# Designing a minibinder against fatty acyl-CoA reductase wat

The target was fatty acyl-CoA reductase wat from Trichonephila, possibly a single domain of the protein.

Target sequence: MSDEQKESIKVARGRVKASLTRLENGVDNLNLKNEILIRLQILQELIADFERLDAELRAEESEIVDFEKRYFDLKLKFKDKIDKVIDASCSINVGGQNISIALSKE

Starting binder sequence: MDRLIREFRELLRVVEERDDLDFEEVRRRLRRLLPEVRREVSDEEVARNAERLLRRLDPGRSYSFQKKRIINHLTYFIKYLERERAS

Predicted starting complex, target first:
């Protein structure tokens, strides 16, 4: 692998890390189920992209251990947010109306 | 679910304590647990994540590198199962 190719991979990996940071910083502001689900989908793409790029680098340059830990921590936060949104919709009127969630597994 | 969590905690303990960890041994133990995960957990993404752990064990990387990854994956999975049990 040339030094130019290695540098290009590290730059792309850095962009994936920046995207993870943006998701981490925005998670507490999410209140809508569809927005949370979209970010979960983005998160799944980020770990796939990071793993693919990081695998091109030597083990000494790999950051997959740290990135995966952040990914798992954030994934749990998103799942907790989804649970809170579902519970709130089942228990409390929003805007003066009951909102039924049609996302039961049936 | 309590038994499934105990099985995963035992696997984590074995991985943490053994210096002679064999990737095939970890794969074999995970393969034994996968059917139970599929029975106990309705979330397809969780079952898929367990299957991905089997595929993410890359024998081309060093043992110490893969050990750290295995520990992270098992730690996450146990936390997820504990969350599911509590719900």
């Amino acid at each position: 692998m040339s030094d130019e190719q290695k540098e290009s991979i590290k730059v792309a990996r850095g962009r994936v890390k920046a995207s993870l940071t943006r998701l981490e910083n925005g998670v507490d502001n999410l209140n809508l189920k569809n927005e949370i689900l979209i970010r979960l989908q983005i998160l799944q793409e980020l770990i796939a992209d990071f793993e693919r790029l990081d695998a091109e680098l030597r083990a000494e340059e790999s950051e997959i251990v740290d990135f995966e830990k952040r990914y798992f921590d954030l994934k749990l936060k998103f799942k907790d947010k989804i649970d809170k949104v579902i519970d709130a919709s089942c228990s409390i009127n929003v805007g003066g109306q009951n909102i039924s969630i049609a996302l039961s597994k049936e | 679910m309590d038994r499934l969590i105990r099985e995963f905690r035992e696997l984590l303990r074995v991985v943490e304590e053994r210096d002679d960890l064999d990737f095939e041994e970890v794969r074999r133990r995970l393969r034994r647990l996968l059917p139970e995960v599929r029975r106990e957990v309705s979330d397809e993404e969780v079952a898929r994540n367990a299957e991905r752990l089997l595929r993410r064990l890359d024998p081309g990387r060093s043992y110490s590198f893969q050990k750290k990854r295995i520990i992270n994956h098992l730690t996450y999975f146990i936390k997820y199962l504990e969350r599911e049990r509590a719900s």

All structures and outcomes described here were predicted by computation, and none was measured in an experiment.

Step 1. The binder received D43→N/R69→N. Its loop residue D43 had formed a salt bridge with target K79, while R69, in helix 4, had paired with target E51 and E68 and touched I64. Predicted binding was greatly reduced, and the starting design remained the running best. N43 only grazed target K79, and N69 lay against V65. Binder R52 took over the glutamates, but losing charge pairs at both mutated sites may have outweighed this.

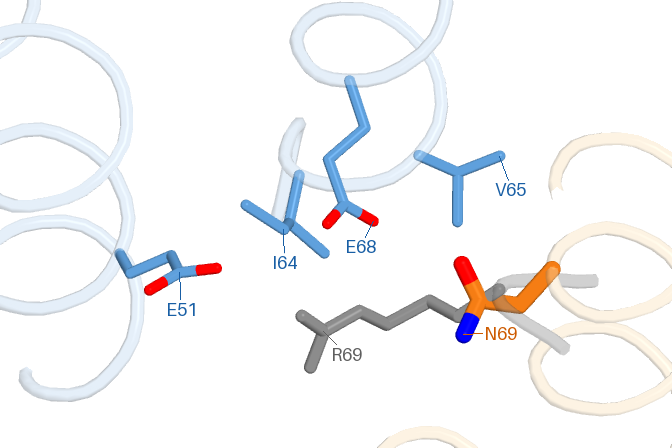
R69→N near target E51, I64, V65 and E68, with the old side chain gray, the new one orange and target residues blue. Only one of the repeated predictions is pictured each time, with dashes for its possible hydrogen bonds; the text goes by what most predictions agree on, which may be fewer bonds.

Step 2. The mutation I70→V shortened a residue in binder helix 4 that had no lasting contact with the target. It was predicted to be beneficial and entered the running best. Valine did not engage the target either, and binder F65 and R69 lost their contacts with target S62 and I64, respectively. The contacts do not explain the gain.

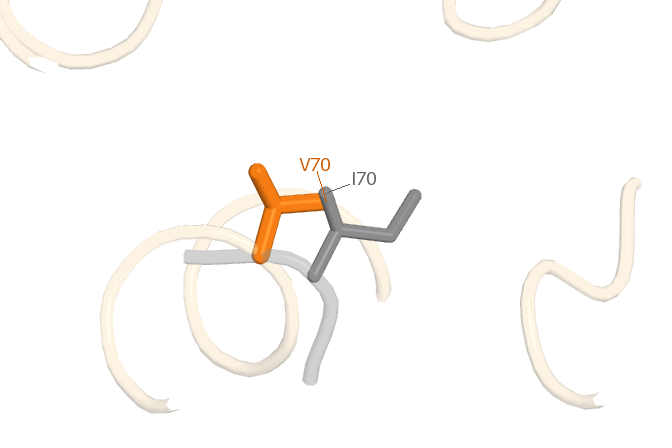
I70→V, with no target residue close enough to be drawn.

Step 3. Y76→I/A86→W altered binder helix 4, where Y76 had rested against target F72, K75 and L76 and A86 had no regular partner. The variant was predicted to bind much more weakly and was discarded. Isoleucine kept target F72 and L76 but lost K75, tryptophan found no partner, and the binder sat differently. A branched side chain may cover this patch less well than a ring, although W86 could also have contributed.

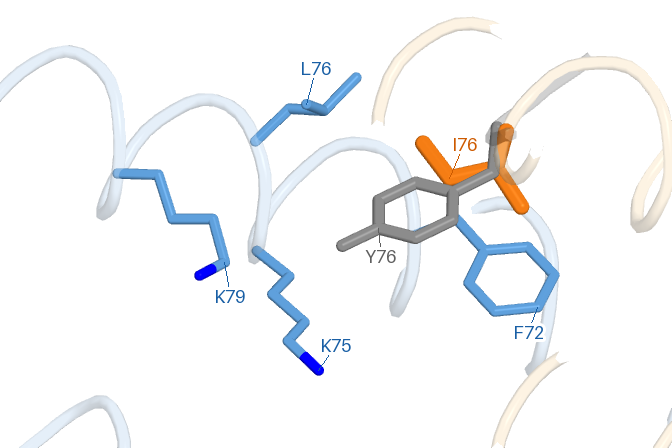
Y76→I beside target F72, K75, L76 and K79.

Step 4. In Y76→M/R83→Y, the same binder tyrosine was replaced along with R83, which had formed salt bridges with target D80 and D83 and had lain along K79, hydrogen-bonding to its backbone. Predicted affinity was far lower, so neither mutation was kept. M76 touched only target F72. Y83 contacted target L76, K79 and D80 and made hydrogen bonds, but had no charge to offer the aspartates. Either loss could have been responsible.

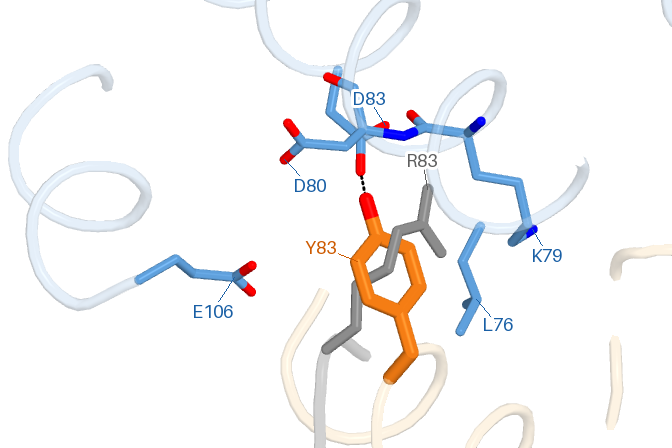
R83→Y with target L76, K79, D80 and D83.

Step 5. Next came N72→R/R83→A. Binder N72 had hydrogen-bonded to the backbone of target V65 and touched K69 and F72, while R83 still held the aspartates. The pair was predicted to be strongly deleterious and was dropped. R72 lost the hydrogen bond and placed a positive charge beside target K69, and A83 retained only a contact with K79. Both mutations removed polar interactions, and their effects could not be separated.

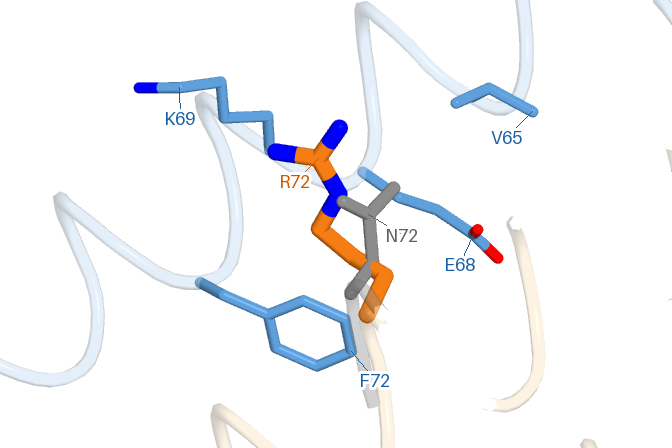
N72→R among target V65, E68, K69 and F72.

Step 6. R83→Y was made alone, replacing the binder arginine that paired with target D80 and D83. Predicted binding was sharply reduced, and the arginine stayed. Tyrosine touched target K79 and hydrogen-bonded to D80, and binder E84 gained a salt bridge with K79. A neutral hydrogen bond was apparently a poor substitute for charge pairing here. This mutation could by itself have accounted for the loss in step 4.

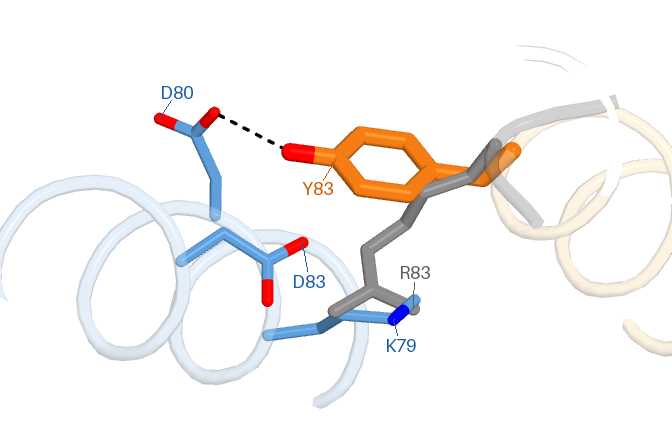
R83→Y next to target K79, D80 and D83.

Step 7. F65→G/R83→K removed a ring in binder helix 4 that had leaned on target I64 and V65, and changed the residue facing the aspartates. Predicted affinity was lower, and the variant was set aside. G65 lost contact with the target and the binder repositioned. K83 kept the salt bridge to target D80 and touched L76, but lost D83. Lysine may only partly replace arginine, though glycine also removes a contact surface and tends to destabilize helices.

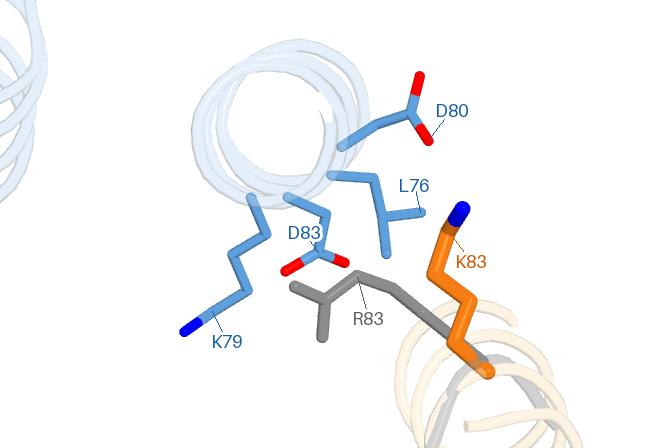
R83→K facing target L76, K79, D80 and D83.

Step 8. H73→Y/Y76→F exchanged rings in binder helix 4. H73 had hydrogen-bonded to target E68 and lain against E68 and F72, and Y76 had covered F72, K75 and L76. Predicted binding was improved, and both mutations joined the running best. Each new ring kept its predecessor's partners, while binder N49 gained a hydrogen bond to target Y71 and several salt bridges rearranged. A larger ring at 73 or a less polar one at 76 may have suited the surface around target F72.

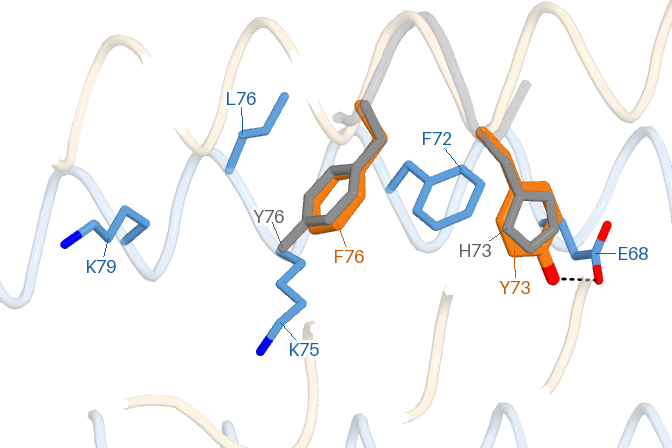
H73→Y and Y76→F around target E68, F72, K75, L76 and K79.

Step 9. R69→M took the charge from a binder residue that now touched target V65 and paired with E68. The mutation was predicted to be neutral and was not adopted. Methionine only brushed target I64, V65 and E68, but binder R56 formed a salt bridge with E68, perhaps compensating. In this background, at least, the charge at 69 seemed dispensable, so it need not have caused the loss in step 1.

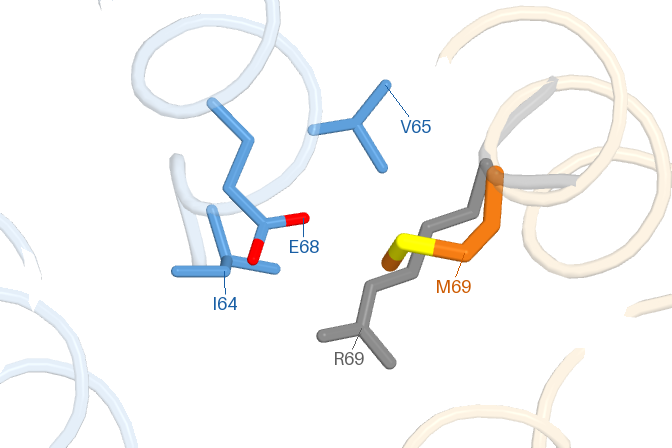
R69→M near target I64, V65 and E68.

Step 10. R61→L/S87→N changed a binder loop residue that had touched target A59, and the last residue of the chain, which had skimmed target K79 and D83. Predicted binding was essentially unchanged, and the running best stood. L61 lost its contact, while N87 hydrogen-bonded to target D83. These peripheral interactions may have mattered little, or their effects may have cancelled.

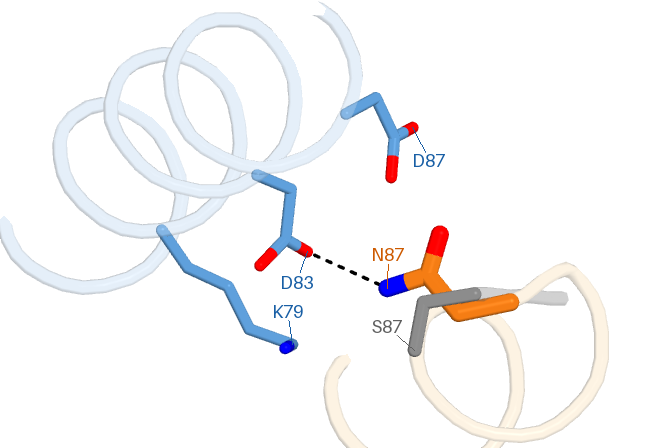
S87→N with target K79, D83 and D87.

Step 11. The mutations were R52→Y/Y73→L. R52, in binder helix 3, had lain against target I47 and formed a salt bridge with E51, while Y73 had touched E68 and F72 and hydrogen-bonded to E68. Together they were expected to reduce affinity and were not retained. Y52 touched target E51 without pairing with its charge, and L73 kept only F72. Each glutamate thus lost a polar partner, a plausible cause of the decline.

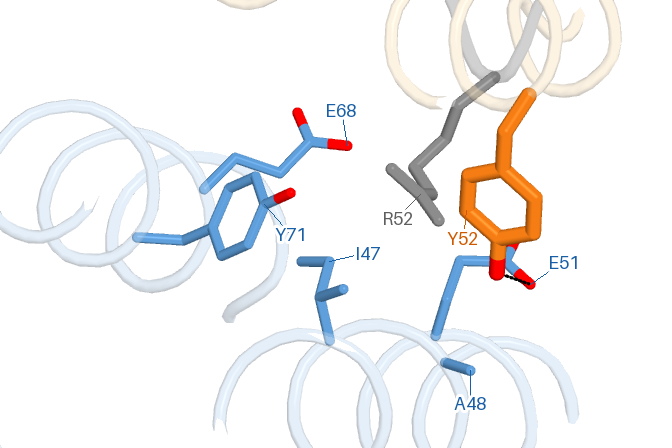
R52→Y beside target I47, A48, E51, E68 and Y71.

Step 12. R56→M/R61→M replaced the binder's helix 3 arginine that had lain against and paired with target E51, plus the loop arginine touching A59. Predicted affinity was much lower, and the variant was abandoned. Neither methionine held a contact, and binder Y73 lost its hold on target E68. Since removing R61 had been tolerated in step 10, position 56 was the likelier cause.

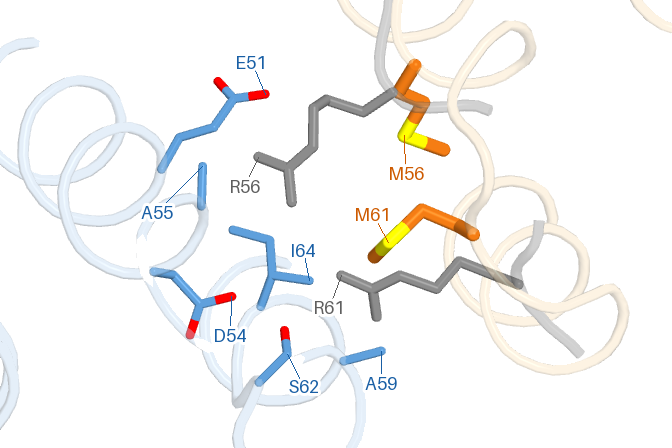
R56→M and R61→M near target E51, D54, A55, A59, S62 and I64.

Step 13. R61→Y/F65→H changed the binder residues touching target A59 and target I64 and V65, respectively. This design was predicted to bind more tightly and became the running best. Y61 still met target A59, and H65 kept V65 but lost I64. Elsewhere, binder R48 reached target Q44, R56 reached A55, and E45 regained a salt bridge with K75. The gain may have come from this wider adjustment, and neither mutation could be credited alone.

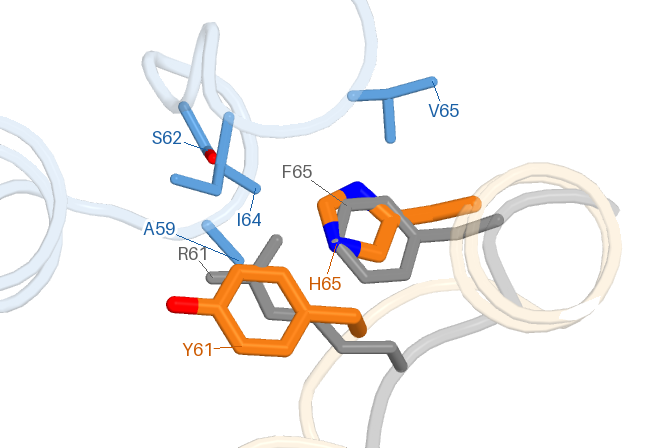
R61→Y and F65→H with target A59, S62, I64 and V65.

Step 14. R48→Y/N49→I altered binder helix 3. R48 had hydrogen-bonded to target Q44 while sitting near the like-charged K75, and N49 had touched F72. The pair was predicted to be deleterious and was left behind. I49 spread across target Y71, F72 and K75, but Y48 scarcely reached Q44, and binder R52 and R56 lost contacts with target E51 and A55, respectively. The added hydrophobic contact apparently did not offset these losses.

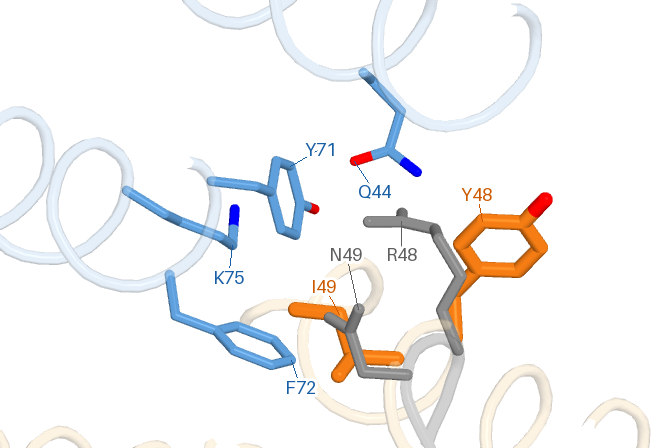
R48→Y and N49→I opposite target Q44, Y71, F72 and K75.

Step 15. R56→A truncated the binder arginine, which now lay against target E51 and A55. The resulting design was predicted to bind far more weakly, so R56 was preserved. Alanine did not reach the target, and binder N49, R69 and Y80 also lost contacts. Together with step 12, this suggested that both reach and positive charge near target E51 mattered, even though R56 had no salt bridge in this running best.

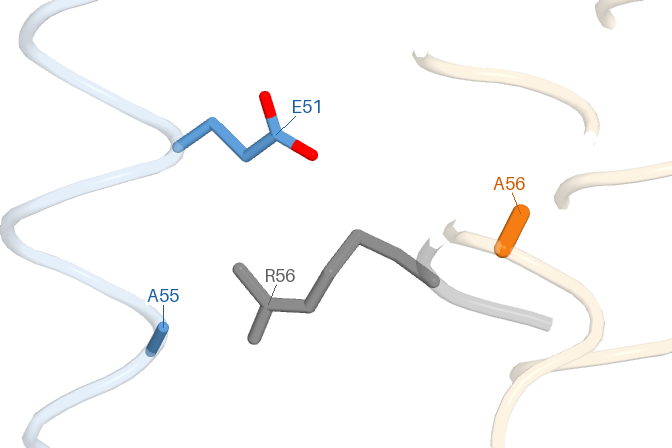
R56→A facing target E51 and A55.

Step 16. R83→Y was made in the current background, where the binder arginine touched target L76, K79 and D80 and paired with D80. Predicted binding was reduced, and the mutation was rejected. Tyrosine kept the same neighbors but lost the salt bridge, while binder E45 lost its own with target K75. As in step 6, covering the surface did not seem to make up for the missing charge.

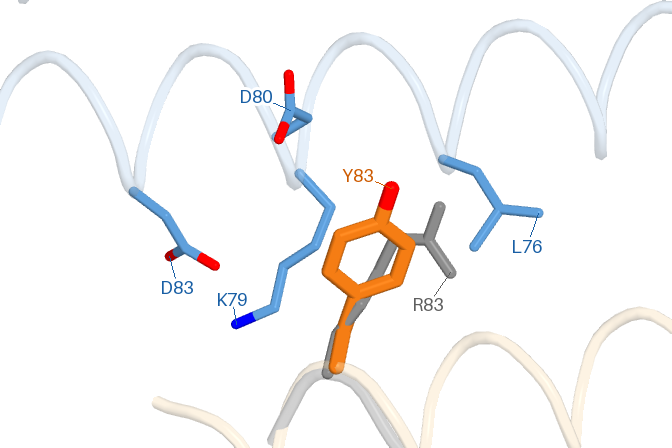
R83→Y against target L76, K79, D80 and D83.

Step 17. R83→F put a purely hydrophobic ring in place of the same binder arginine, the partner of target D80. It was expected to reduce affinity and was not carried forward. Phenylalanine touched target L76, K79 and D80, just as tyrosine had. The similar outcomes pointed to the lost charge, rather than tyrosine's hydroxyl, as the problem.

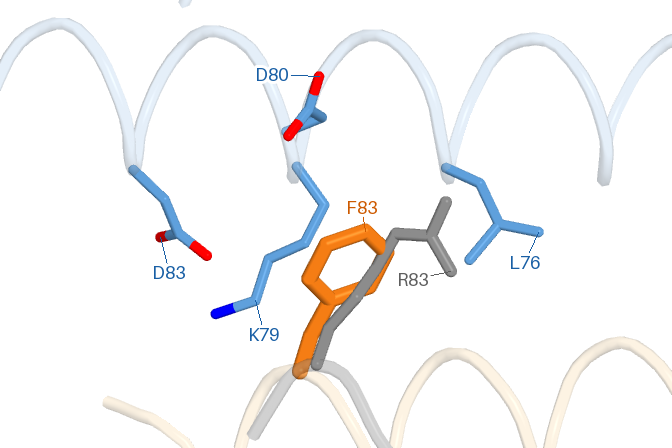
R83→F against target L76, K79, D80 and D83.

Step 18. F76→Y/Y80→F moved a hydroxyl between binder rings. F76 had covered target F72, K75 and L76, and Y80 had touched L76 and K79. The swap was predicted to be neutral, leaving the running best in place. Y76 kept the same partners, suggesting that either ring suited this site. F80 lost its contacts, perhaps offset by binder N72 and R83 regaining hydrogen bonds to the target backbone.

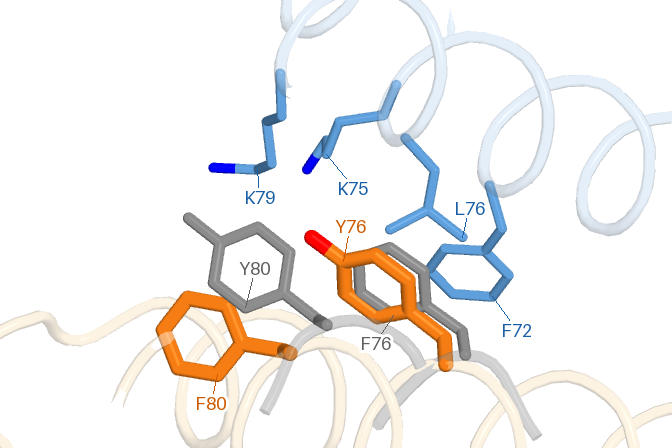
F76→Y and Y80→F near target F72, K75, L76 and K79.

The best design overall came from step 13 and carried R61→Y/F65→H/I70→V/H73→Y/Y76→F. It was predicted to bind far more tightly than the starting design, with a confidently modelled interface.

Final binder sequence: MDRLIREFRELLRVVEERDDLDFEEVRRRLRRLLPEVRREVSDEEVARNAERLLRRLDPGYSYSHQKKRVINYLTFFIKYLERERAS

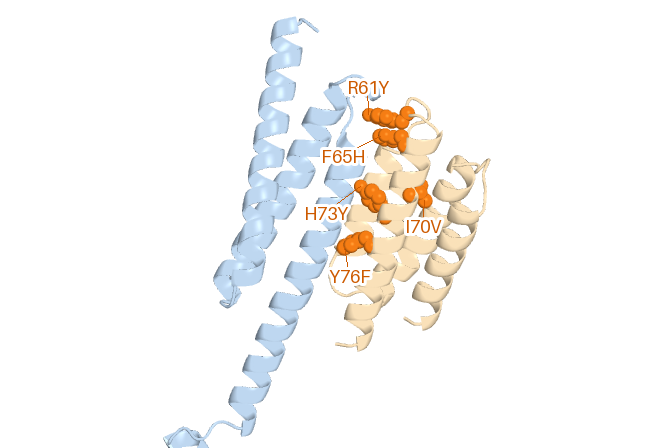
The final complex, with the target pale blue, the binder pale orange and side chains that differ from the start as orange spheres.

For this target, the predictions favor an aromatic center flanked by positive charges. The clearest preferences, each supported by single mutations, are for arginine at binder position 56, against target E51 and A55, and at 83, beside target D80. Between them, they favor phenylalanine or tyrosine at binder 76 over target F72, K75 and L76, and a hydrogen-bonding ring such as tyrosine at 73 against target E68 and F72.

Evidence from paired mutations also favors keeping binder R52 near target E51, R48 near Q44, and N72 near K69 and F72. Binder Y61 with H65 suits the edge around target A59 and V65, and V70 is favored despite lying outside the interface. Binder positions 69, 80 and 87 appear more tolerant. The predictions disfavor uncharged residues at binder 56 or 83 and, less certainly, aliphatic residues at 73 or 76 and glycine at 65.